Minibinder designs against a Corynebacterium mobilisation domain protein

The target is a bacterial mobilisation domain-containing protein from Corynebacterium, possibly a single domain of it.

Target sequence: MQLEGPVKKRLTLRLDSEQWNVVSEVAKRVNLTPAEVMRGAIHTLSDRLPRGWSERINDPPESFQNDVRRLWKEINQIGVNINQLTRLAHRSNDAELKEIMSQTEAALRGLRREVTAVVNHHC

Starting binder sequence: SEEEVEEILEYLEELIEQLQRLLAAFEKRVKPSKRLKAAEDDDDDEEEEDEEIIEMLKGLIAQLEEIAFIFFFFFVFFSASSQ

Predicted complex (target, then binder):
């Protein structure tokens, strides 16, 4: 069965200098165009790597271990902030806030576990 | 490995989504009381805490989005470099 593919929309973006620097730096690190970087960022937030990208990326940056360590440290800092939010959610007596905080804590716990395992394995 | 990065991305995506939901919830709490702006200048402890939480959440989301951006491209690299 042949898929017709999704309807593509044209988007014109204006980036300030800081945004452009981020996109350009990432594009250089992964050897992609800025447009491909932006499409990849969207897929990171909603689903997996776009099809065909794995065959285009042929030189992973040496900085992976450093970026994993940075993520690990930032997760621990974020954990402190999440604990503060948990106290506030309990005070609010709001069932929706409590549910959101429960799901937030679960996601953070999973992320911390996976990143710690990667740090221990590769660092 | 590709699997390790994939799992990290899944949890990052979920965490960002939940933080965005939480931000929306706190922004709703602040906006209804905004029409009494004079009352919020002095000693509205809940209002002041909510505004601090909103700023913290915006910062956390921005940090995580940057990290997810970088890790997405490491996922691409590991997928391309698989032995």

All structures and outcomes here come from computed predictions, and no affinity has been measured.

Variant 1. E4Q gives a predicted decrease in binding. Near the start of the binder's first helix, E4 lies against target V118 and hydrogen-bonds to target H122. Glutamine keeps the V118 contact but loses the bond, perhaps because a neutral amide is a weaker acceptor than a carboxylate. The binder also shifts, and its F77 leaves target P60. The starting design remains the baseline.

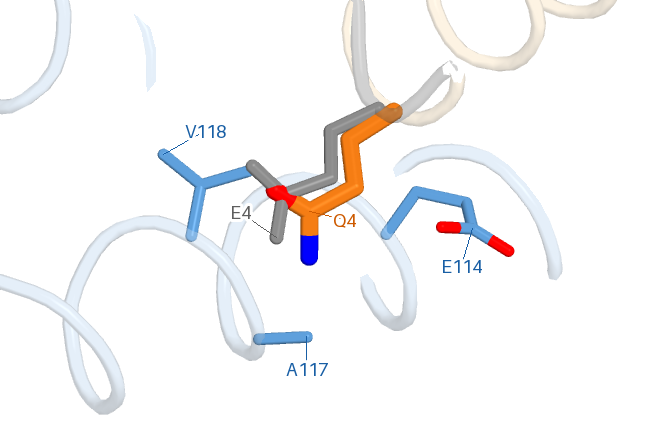
E4Q near target E114, A117 and V118, with the old binder overlaid on the new pose, the old side chain gray, the new one orange and target residues blue. In every panel, a dashed line is a polar contact in that particular model; a bond that most other predictions lack is treated as absent in the text.

Variant 2. Relative to the baseline, F74N is predicted to bind about the same. In the binder's second helix, F74 covers target S63, F64 and D67. Asparagine trades that packing for a hydrogen bond to D67, which may compensate. As the pose moves, binder F77 exchanges target P60 for W53, and binder F78 leaves target F64. The mutation is not kept.

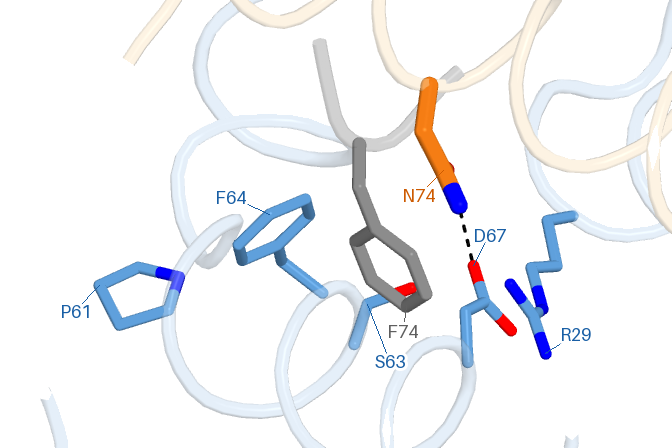
F74N with target R29, P61, S63, F64 and D67.

Variant 3. The expected effect of I67F on affinity is beneficial. Binder I67, in the second helix, touches target L71 and E74. Phenylalanine retains both and reaches target R70 as the binder repositions. The larger ring plausibly covers more of the leucine and the aliphatic stems of its charged neighbors. This variant becomes the baseline.

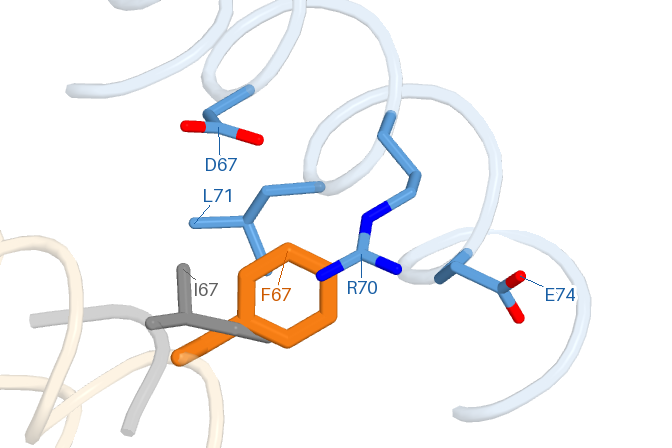
I67F with target D67, R70, L71 and E74.

Variant 4. With F78N, predicted binding decreases. Binder F78, late in the second helix, rests on target F64. Asparagine finds no lasting contact, and the pose changes. A short polar side chain seems a poor substitute for ring-to-ring packing, and the baseline keeps F78.

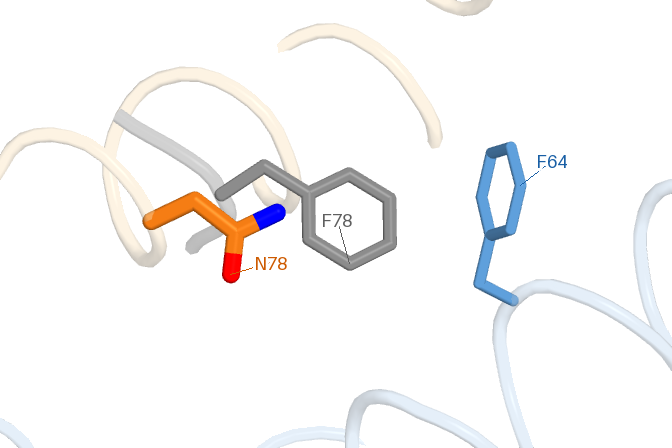
F78N beside target F64.

Variant 5. F73Y probably binds as well as the baseline, according to the prediction. This second-helix ring moves from target I57 to target W53, while binder R21 gains a salt bridge to target E99. Exchanging one hydrophobic partner for another appears to be an even trade, and the distant bridge brings no evident benefit. F73 stays.

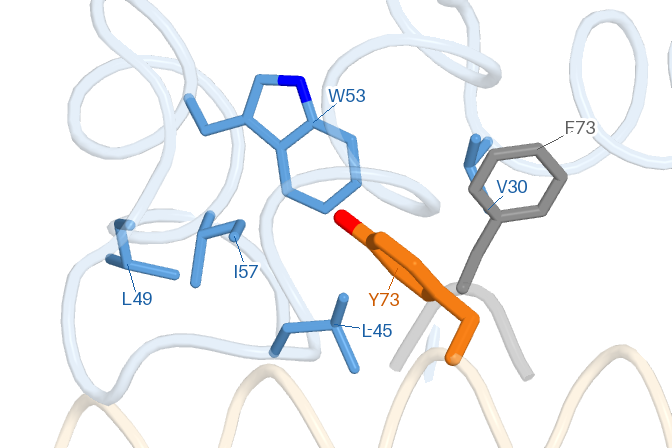
F73Y with target V30, L45, L49, W53 and I57.

Variant 6. No effect on affinity is expected from F77L. Binder F77 sits against target I57 and P60, whereas leucine reaches only I57. A smaller hydrophobic side chain apparently suffices in this part of the second helix. The baseline is unchanged.

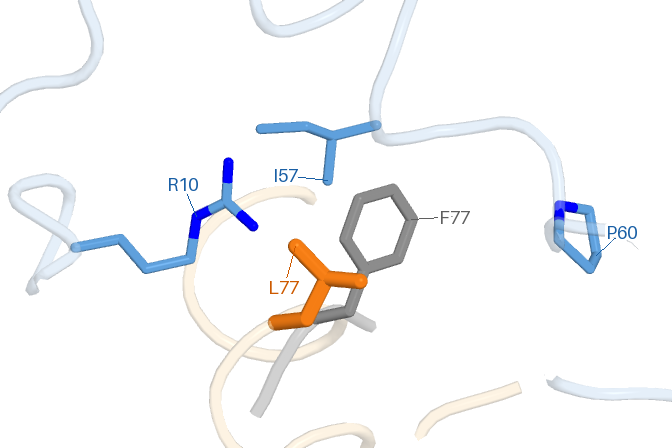
F77L with target R10, I57 and P60.

Variant 7. For A25Y, the predicted change in binding is an increase. Toward the end of the binder's first helix, A25 only grazes target L97. Tyrosine lies across target D94, E96 and L97 and hydrogen-bonds to D94, a loop residue. A ring with a polar tip suits this mixture of nonpolar and acidic surface. The salt bridge from binder R21 to target E99 also forms, but it accompanied no gain in variant 5, so the tyrosine's own contacts are the likelier cause. The baseline now carries I67F/A25Y.

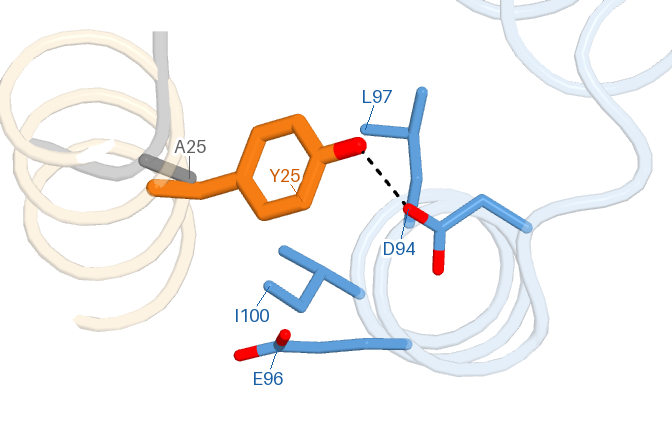
A25Y with target D94, E96, L97 and I100.

Variant 8. Compared with this baseline, V5L is predicted to bind worse. Both side chains contact target F64 from the binder's first helix, and binder I8 gains a contact with target E114. However, binder I70, F73 and F74 all lose target R56. The longer leucine may disturb how the neighboring helix sits, though its own contacts do not explain the loss. V5 is retained.

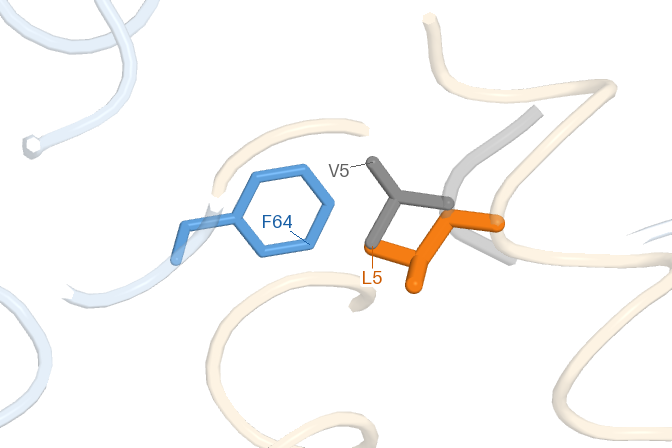
V5L beside target F64.

Variant 9. E7D has no expected effect on affinity. Binder E7 lies against target E114, placing two negative charges close together. Aspartate is shorter but preserves both the contact and the like-charge pairing, so little changes chemically. Elsewhere, binder F69 gains target L45 and binder F77 loses target P61. The mutation is not adopted.

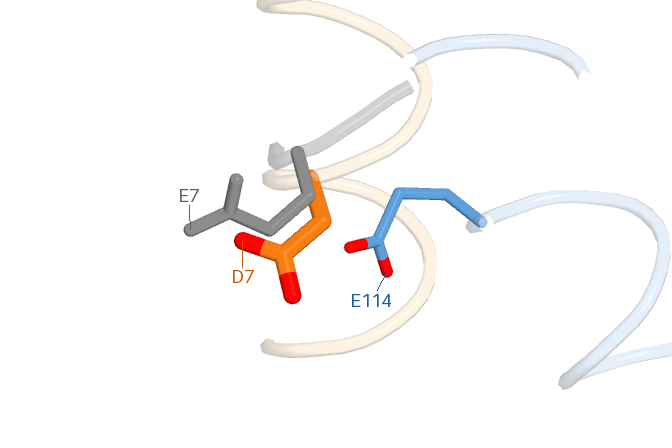
E7D beside target E114.

Variant 10. Predicted binding is essentially unchanged by I53V. Early in the binder's second helix, either residue leans on target L85. The extra methyl group of isoleucine seems to add little to this hydrophobic contact. The baseline keeps I53.

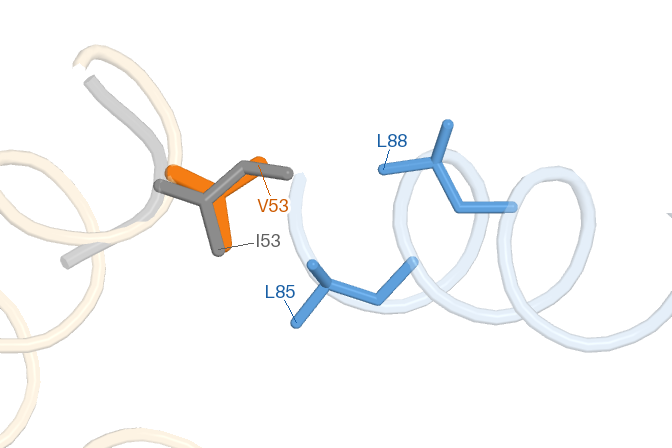
I53V with target L85 and L88.

Variant 11. In the model, F78A probably binds worse than the baseline. Alanine makes no stable contact with target F64, the binder moves, and its I70, F73 and F74 come away from target R56. Alanine is nonpolar and favors helices, so this result, together with F78N, points to the missing ring as the shared problem. F78 stays.

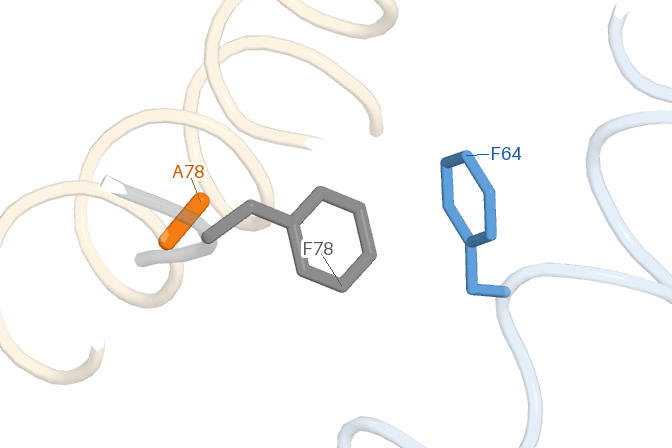
F78A beside target F64.

Variant 12. The computed effect of E13P on affinity is detrimental. Neither residue holds a contact with the target, but position 13 is in the middle of the binder's first helix. Proline lacks a backbone amide hydrogen and may strain that helix. Binder L22 gains target T104, while binder F69, F73 and F77 lose target W53, R56 and P61, respectively. The mutation is dropped.

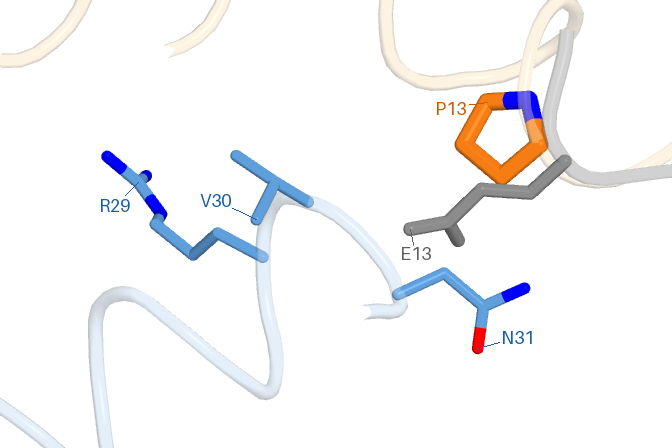
E13P with target R29, V30 and N31.

Variant 13. Q18L leaves predicted binding about where it was. From the first helix, glutamine and leucine both lie against target Q103 and T104, suggesting that size matters more than polarity here. Nearby, binder Y11 gains target A107 and binder L15 gains target L111. Binder Q63 replaces L64 against target I78, and the bridge from binder R21 to target E99 disappears, all at no apparent net cost. Q18 is retained.

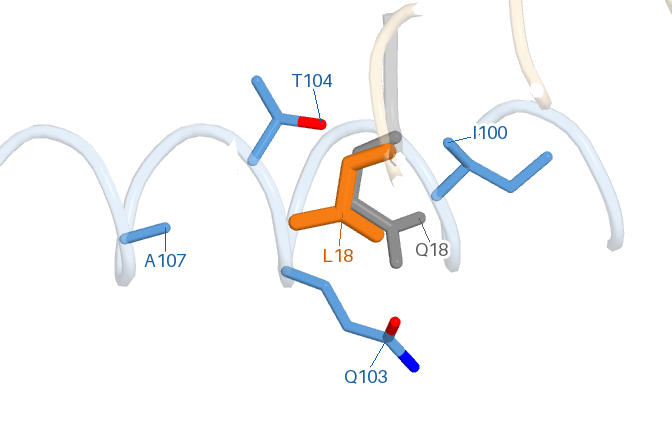
Q18L with target I100, Q103, T104 and A107.

Variant 14. Relative to the baseline, I70W is expected to bind worse. Binder I70 fits among target W53, R56 and D67, while tryptophan keeps only R56. Binder F69 also loses W53, and binder F73 and F74 lose R56. The indole is probably too bulky for this spot and pushes its neighbors off the target. The baseline keeps I70.

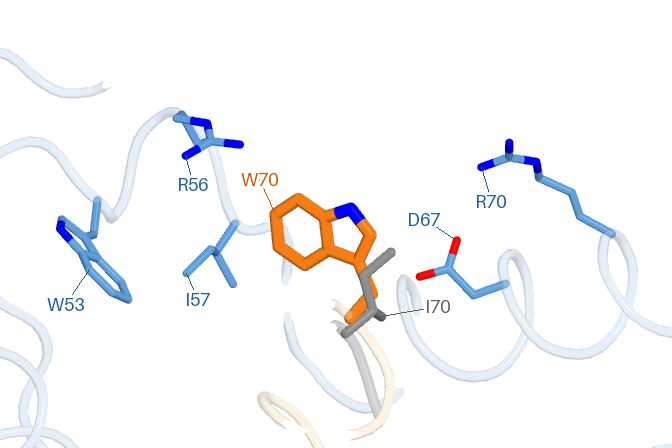
I70W with target W53, R56, I57, D67 and R70.

Variant 15. F75G brings a predicted decrease in binding. Binder position 75 has no persistent target contact with either residue, so the effect is presumably indirect. Glycine may loosen the second helix or remove support within the binder. Binder I70 and F73 lose target R56, and new contacts from binder L12 to target L71 and binder F78 to target P60 evidently do not compensate. F75 stays.

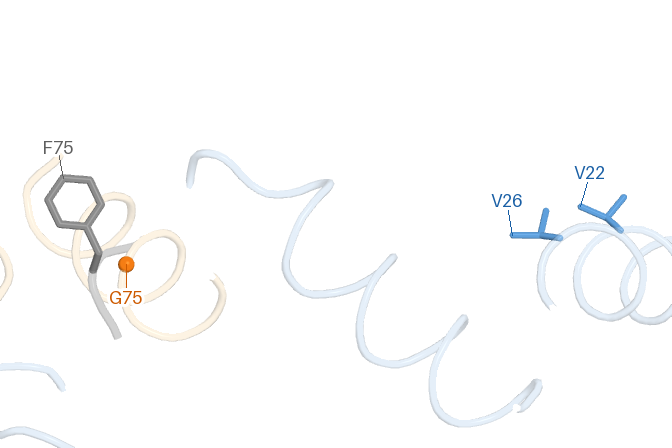
F75G with target V22 and V26.

Variant 16. E7Y is not expected to alter affinity. Tyrosine keeps the contact with target E114 and removes the like-charge pairing, while binder F77 loses target P61. Since neither shortening the acid nor replacing it helps, repulsion at binder position 7 seems to be a minor factor. The baseline is unchanged.

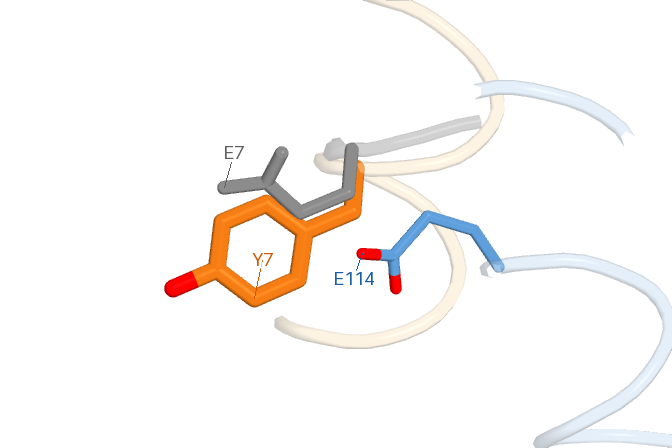
E7Y beside target E114.

The best design overall is I67F/A25Y. It is predicted to bind far better than the starting design, and its interface is modelled with confidence.

Final binder sequence: SEEEVEEILEYLEELIEQLQRLLAYFEKRVKPSKRLKAAEDDDDDEEEEDEEIIEMLKGLIAQLEEFAFIFFFFFVFFSASSQ

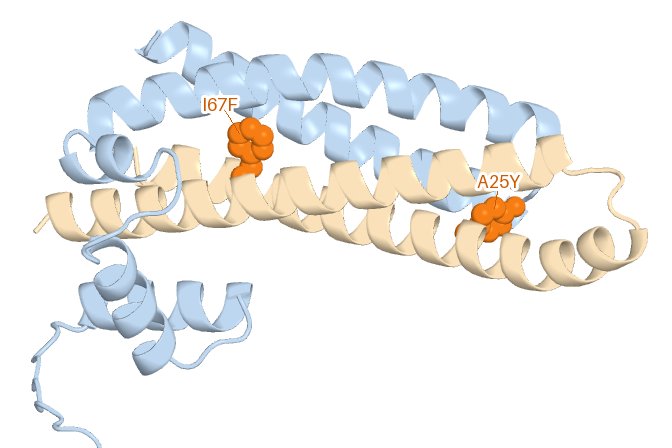
The final complex, with the target pale blue, the binder pale orange and the mutated side chains F67 and Y25 as orange spheres.

The predictions favor a binder that lays two helices along the target's helical surface. The first places hydrophobic I8, Y11, L12, L15, L22 and F26 along a target strip running from V115 to L97. The second sets I53, M56, L60 and L64 against the stretch from target L85 to I78, then F71 against target F64, D67, V68 and L71. Of these positions only 53 is varied, so their importance is inferred from contacts alone.

The clearest predicted preferences are for phenylalanine at binder position 67, against target R70, L71 and E74, and tyrosine at 25, reaching target D94, E96 and L97. The models also favor a ring at 78 against target F64, glutamate at 4 for target H122, and the compact branched side chains V5 and I70. Binder positions 7, 18, 53, 73, 74 and 77 tolerate the substitutions tried, without gain.

The predictions argue against extra bulk at binder positions 5 and 70, small side chains at 78, and proline or glycine within the helices, even at positions that do not touch the target. Several variants with weaker predicted binding lose packing on target R56, so that contact appears worth preserving, although it may be a sign of a well-seated second helix rather than its cause.